Fitting a minibinder to a CDI immunity protein

How does a small protein cover an oily patch that is ringed with charges? The target, a CDI immunity protein domain-containing protein from Lachnospiraceae, presents a helix with exposed hydrophobic side chains among acidic and basic ones. A binder has to shield the former from water without stranding the latter.

The target sequence: MNNDDKIFEILENQREFDRYFLKKCPRDAVAETFTEYVNSNCFLELLDKMKNKTSDWNVGYGMLFPEDFDDPDNPDDEENIGENNICFFSGPDYDDVEDIIGYEEFYKYLVPACEFYLEHRHPEHKEIVEQKLKEIREAYGLK

The starting binder, a three-helix design of 63 residues: MSREELFQMIKALLEIAQEGKDNGATEEEIFKQVSDVLKEKGVDEPDKRLIMRTVRQVFNLLN

Modelled complex:
């Protein structure tokens, strides 16, 4: 597959996810980060990071957990995310797009992202994704 | 934007990103420059986000 074919394939994959997900998630930085995650080759590892509350970020997008981002020596720092919250950011100017959400809201958006992944990317991962979602629910103390 | 317009914009931006890489710019510097070019072109936010994600993914695949 030549580079032009790769560009068209990736562009169409992005448009497909956007048409599905943007009406389900009103948080711009969450949606941008999940677009990158769903189309990555390491989505299952990213689900483990979500369970273990381990941050994952790159230039222009990511998720930050207070467990490894907040400064334990400076608990009043205004940049701290705060217990039981998750910070998402997107874009080279991350200060313009940032979402801080709780576990219940995060899980609400994670479920449809996993459904898309299973339906449109890797249906063979159904059992492992369902198990990891259960583990994330338990780690976050959700019903 | 039409699919063809998006494709041509993405190709042009990838050339800019690759030149930045070849000249020793960091990824942060590269994608800030790409974002600034898109702002100058007046592209609407939904298309701008789509273009930026596609450029980033293709750039990472090639590099």
């Amino acid at each position: 597959m030549n580079n032009d074919d790769k560009i068209f394939e990736i562009l169409e994959n992005q448009r497909e996810f956007d048409r599905y997900f943007l009406k389900k998630c009103p948080r711009d930085a969450v949606a941008e980060t999940f677009t990158e995650y769903v189309n990555s080759n390491c989505f299952l590892e990213l689900l483990d990071k979500m369970k273990n509350k381990t941050s994952d970020w790159n230039v222009g997008y990511g998720m930050l957990f207070p467990e490894d981002f907040d400064d334990p020596d400076n608990p009043d720092d205004e940049e701290n995310i705060g217990e039981n919250n998750i910070c998402f950011f997107s874009g080279p100017d991350y200060d313009d797009v940032e979402d801080i959400i709780g576990y219940e809201e995060f899980y609400k958006y994670l479920v449809p992202a996993c459904e898309f992944y299973l339906e449109h990317r890797h249906p063979e991962h159904k059992e492992i994704v369902e198990q990891k979602l259960k583990e994330i629910r338990e780690a976050y103390g959700l019903k | 934007m039409s699919r063809e317009e998006l494709f041509q914009m993405i190709k042009a931006l990838l050339e800019i990103a690759q030149e930045g890489k070849d000249n020793g710019a960091t990824e942060e510097e590269i994608f800030k420059q790409v974002s600034d070019v898109l702002k100058e072109k007046g592209v609407d936010e939904p298309d701008k986000r789509l273009i930026m994600r596609t450029v980033r993914q293709v750039f990472n695949l090639l590099n």

Nothing here is measured in a laboratory; all structures and binding effects are computed. Each mutant is built from the best design so far, the incumbent, and compared with it.

The first mutant combines F7T and R53Q, and predicted affinity falls sharply. In binder helix 1, F7 lies against target D4, I7 and F8, whereas threonine only grazes I7. In helix 3, glutamine keeps the packing of R53 but loses its salt bridges to target D18 and E32 and its hydrogen bond to Q14. Either change could be responsible, and a new bridge from binder R49 to target D18 does not compensate.

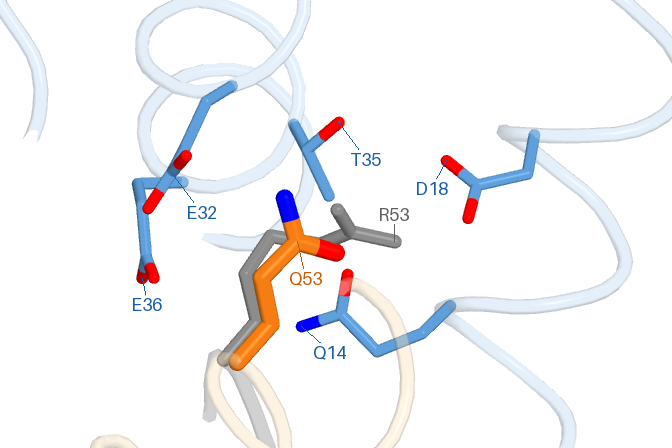
R53Q near target Q14, D18 and E32, with the old side chain gray, the new one orange and target residues blue. Only one of the repeated predictions is pictured each time, with dashes for its possible hydrogen bonds; the description keeps to bonds found in a majority of the models.

F7W with T54I is predicted to be severely damaging. The mutant cannot be placed reliably, so its contacts are unknown. Binder F7 and T54 both rest on the target's hydrophobic patch, the latter on I10 and L11, and larger replacements may crowd it.

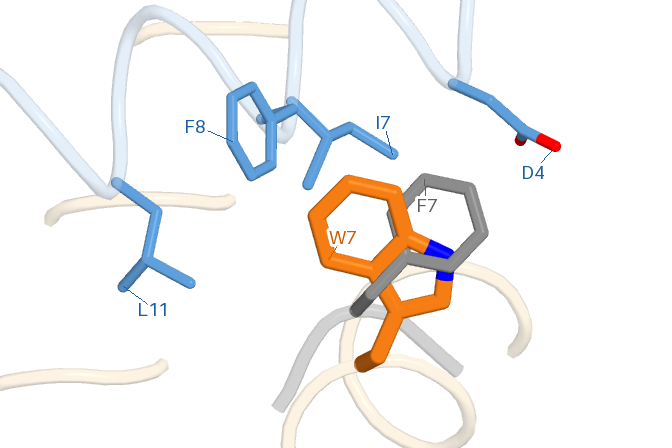
F7W beside target D4, I7, F8 and L11.

Together, R3M, L6R and F7L leave predicted affinity about level. Methionine trades a salt bridge with target E12 for packing on F8, L11 and R15. The new arginine sits near the like charge of target R15, and leucine keeps only target I7 of the phenylalanine's partners. Gains and losses in helix 1 may cancel, and the incumbent stays.

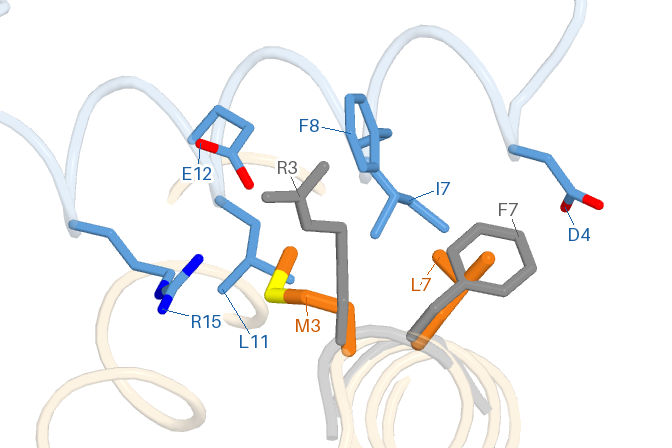
R3M and F7L with target I7, F8, L11, E12 and R15.

R3L and R49K are predicted to be tolerated, without benefit. Leucine gives up the bridge to target E12 to touch F8 and L11, while binder F7 loses its own contact with F8. In helix 3, lysine leans on target E32 as arginine does. Neither change is kept.

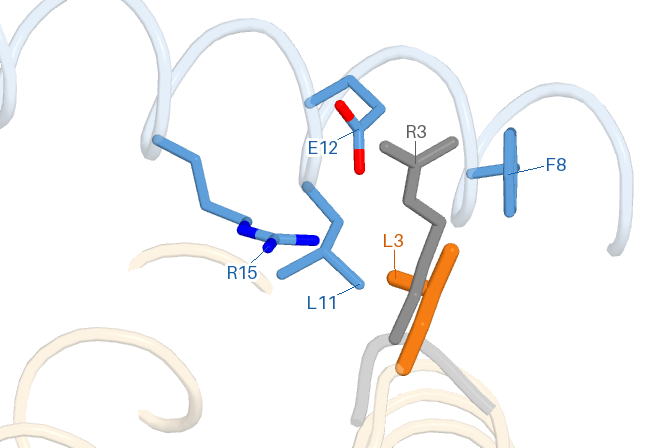
R3L among target F8, L11, E12 and R15.

The combination of F31R, L50Y and Q57E is predicted to destabilize the complex greatly, and it yields no dependable pose. In the incumbent, F31 touches target V59, L50 lies on target L11, Q14 and R15, and Q57 hydrogen-bonds to target Q14 and E36. A charge beside valine, a bulkier ring and an acid facing another acid are all plausible costs.

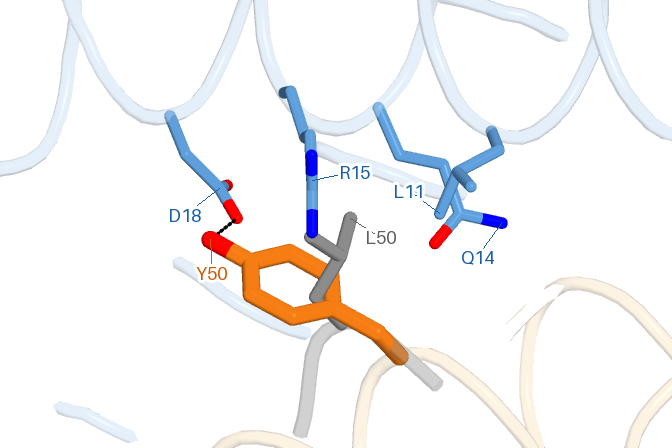
L50Y near target L11, Q14, R15 and D18.

With I10V and S35P, predicted affinity falls. The shorter valine in helix 1 still reaches target I7 but no longer L11. Proline touches target P92 and D93, though it may strain helix 2, and binder K32 loses its salt bridge to D93.

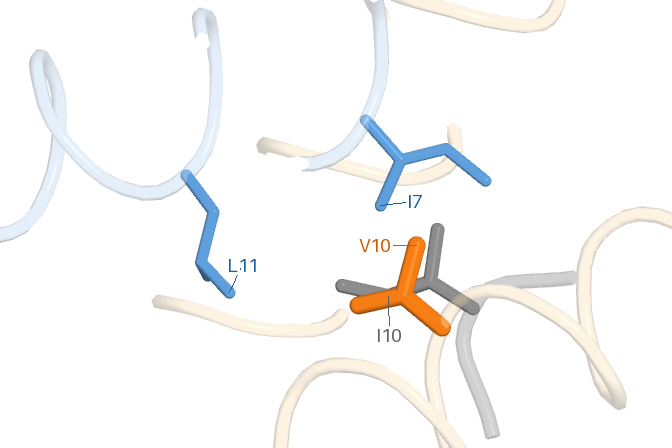
Binder I10V facing target I7 and L11.

K32F, L50Y and L62Y bring a steep fall in predicted affinity. Phenylalanine exchanges the bridge to target D93 for contact with P92. Tyrosine at 50 hydrogen-bonds to target D18 but leaves L11, as does binder T54, suggesting that a polar contact is a poor trade for covering the patch. Binder position 62 hardly reaches the target either way.

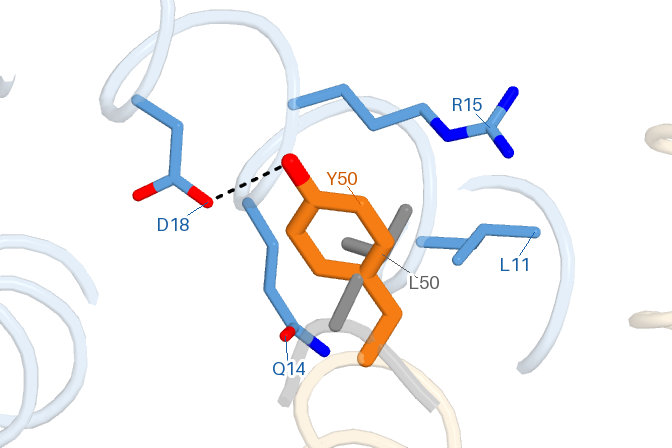
L50Y alongside target L11, Q14, R15 and D18.

R3L paired with L6Q is predicted to stabilize the complex, and this mutant becomes the incumbent. In place of a salt bridge, leucine spreads over target F8, L11, E12 and R15. Glutamine retains the contact with target L11 and adds a hydrogen bond to R15, as suits a neutral amide at the patch's edge. Since R3L gives no gain alongside R49K, the benefit may lie in L6Q or in the pairing.

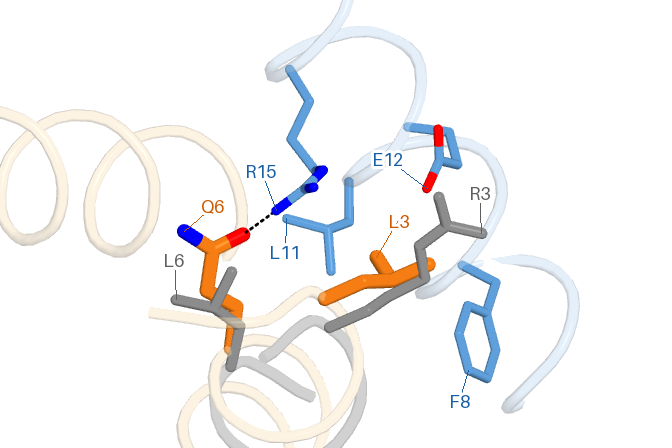
R3L and L6Q with target F8, L11, E12 and R15.

With T54V, V58A and N60F in helix 3, predicted affinity rises, and all three are carried forward. Valine replaces threonine's hydroxyl with a methyl, keeping target I10 and L11 and adding Q14. Alanine largely withdraws from target I7 and I10. Phenylalanine reaches target V59 from a position with no steady partner before, and binder R56 gains a hydrogen bond to the backbone of target G60. Better-placed hydrophobic surface may explain the gain, though no single change is isolated.

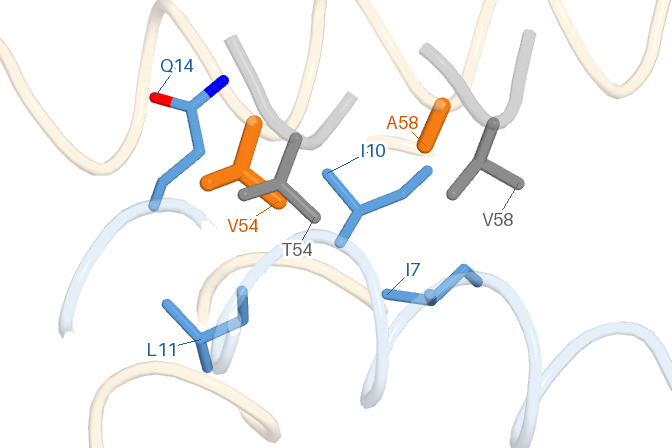
T54V and V58A against target I7, I10, L11 and Q14.

E27A plus Q57S is predicted to be highly damaging. Binder position 27 only brushes target V59 before and after. Serine touches target I7, whereas glutamine meets I10 and hydrogen-bonds to Q14. The whole binder shifts, pulling its L3 off target F8, L11 and R15, for reasons the local contacts do not reveal.

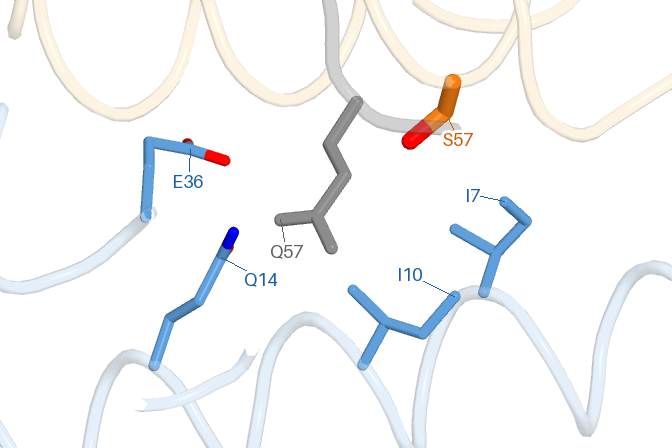
Q57S near target I7, I10, Q14 and E36.

When Q57S comes with S2N instead, predicted affinity is essentially unchanged and the incumbent stands. Serine swaps glutamine's contacts for a hydrogen bond to target E36, while binder position 2 remains at the fringe of target R15. Serine can evidently fit, which points to E27A, or that combination, as the cause of the previous fall.

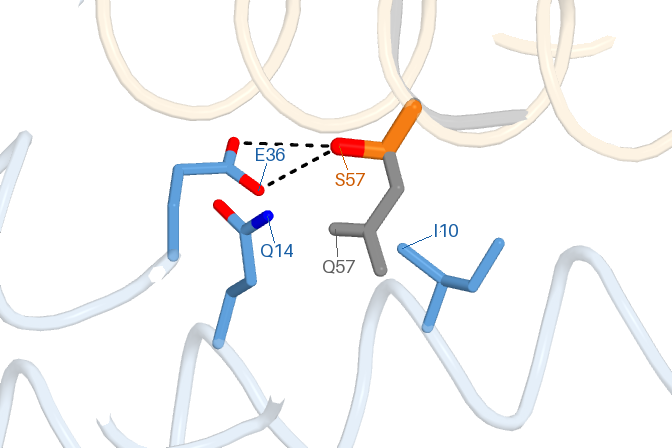
Q57S beside target I10, Q14 and E36.

Q6V, F31L and L61R are predicted to destabilize the complex. Valine still touches target L11 but cannot hydrogen-bond to R15. Leucine in helix 2 finds target V59, and arginine in helix 3 leaves target K6 to bond with N58. Binder R56 and Q57 also lose their bonds to target G60 and Q14, so the polar losses may outweigh the new contacts.

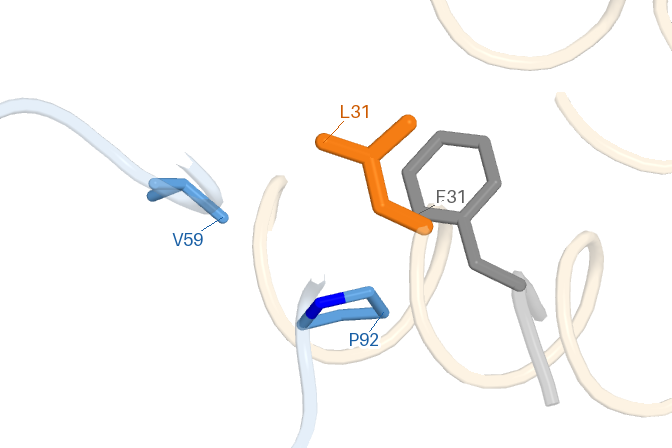
F31L with target V59 and P92.

The trio E28Q, Q33H and Q57S is predicted to be tolerated, but brings no gain and is not kept. Glutamine bonds to the backbone of target P92, histidine has no steady partner, and serine touches target I10 while bonding to Q14 and E36. These additions may be offset as binder F60 leaves target V59 and binder R56 loses its bond to target G60.

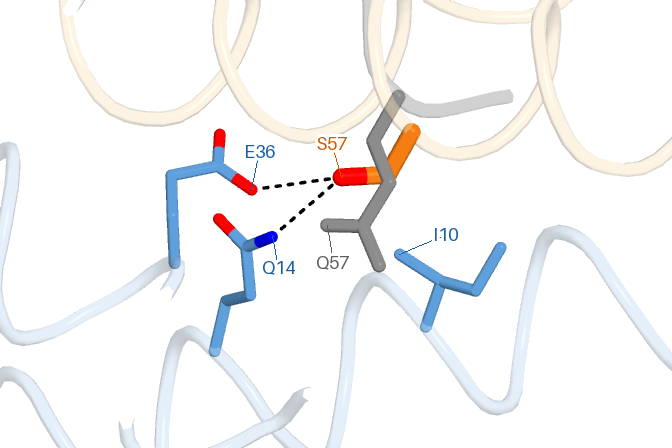
Q57S among target I10, Q14 and E36.

E4Q and K21G make predicted affinity fall a long way, leaving no trustworthy pose. Neither helix 1 position has a steady target partner in the incumbent, so contacts do not explain this. Glycine might weaken the helix itself.

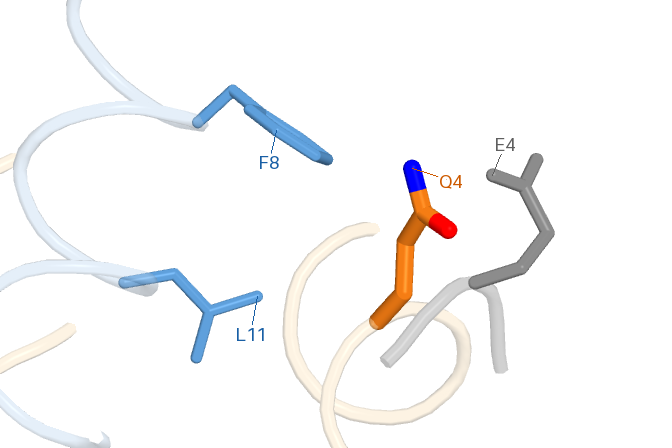
E4Q, overlaid on the incumbent's pose, with target F8 and L11.

K32D with R53N is predicted to destabilize the complex severely. Lysine's packing on target Y94 gives way to an aspartate near the like charge of target D93. Asparagine, short and neutral, touches target E36 but loses arginine's links to Q14, D18 and E32. Both changes remove positive charge from beside an acidic surface, a likely reason for the fall.

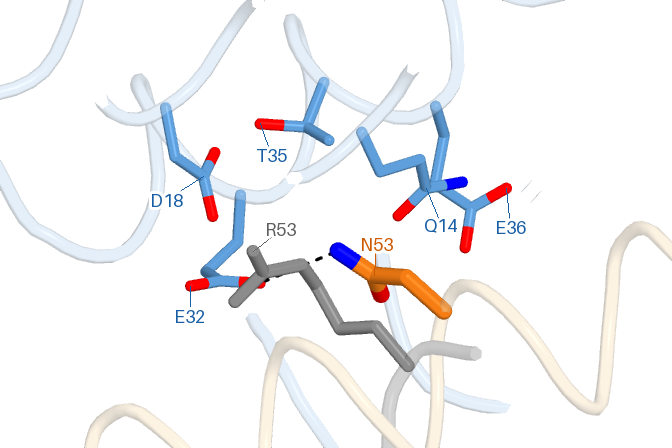
R53N near target Q14, D18, E32 and E36.

L3R, Q6L and F60E together are predicted to be damaging. The first two restore the starting residues, recovering the bridge to target E12 but giving up both positions' contacts with R15. Glutamate finds no steady partner where phenylalanine covers target V59. The result fits the earlier gains without dividing the credit for them.

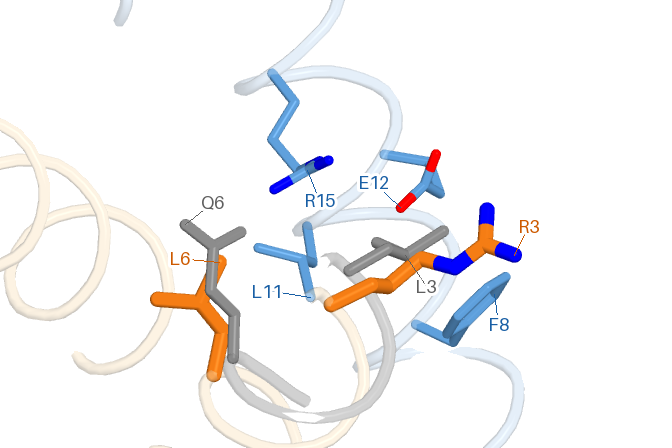
L3R and Q6L beside target F8, L11, E12 and R15.

With F7R, Q57L and L61M, predicted affinity falls. Arginine bridges to target D5 and keeps F8, but leaves D4 and I7. Leucine covers target I7, I10 and L11 at the price of the bond to Q14, and methionine extends from target K6 to N3 and I7. The binder shifts, however, and its L3 and Q6 come off target L11, so the new packing seems to displace the old.

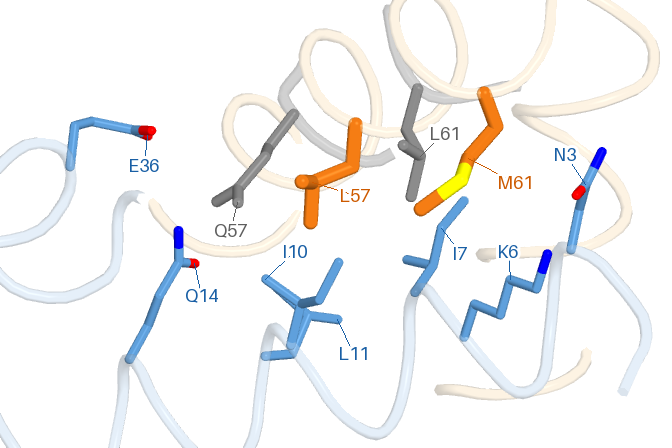
Q57L and L61M with target N3, K6, I7, I10, L11 and Q14.

The best design overall carries R3L, L6Q, T54V, V58A and N60F. Its predicted affinity is far above that of the start, and its interface is modelled with confidence.

Its sequence: MSLEEQFQMIKALLEIAQEGKDNGATEEEIFKQVSDVLKEKGVDEPDKRLIMRVVRQAFFLLN

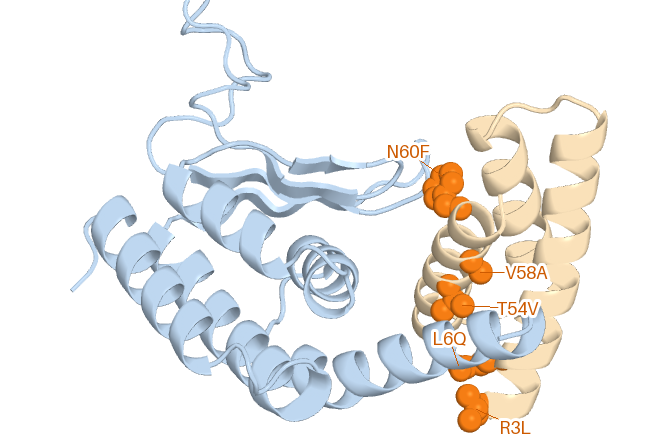
The final complex, with the target pale blue, the binder pale orange and side chains that differ from the start as orange spheres.

The predictions favor a binder whose first and third helices cover target I7, F8, I10 and L11 with well-fitted hydrophobic side chains: binder L3, F7, I10, L14, L50 and V54. Binder F60 extends that cover to target V59. Around the rim they favor matched polar groups, with binder Q6 bonding to target R15, binder K11 pairing with target D4, and binder R53 and R56 facing target D18, E32 and E36. Binder position 57 accepts glutamine or, in some settings, serine.

Because the changes come in groups, the cautions are inferences. The predictions argue against shortening and neutralizing binder R53, putting tyrosine at 50, adding bulk at 7 and 54 together, setting acids beside the target's acids, and introducing proline or glycine into the helices.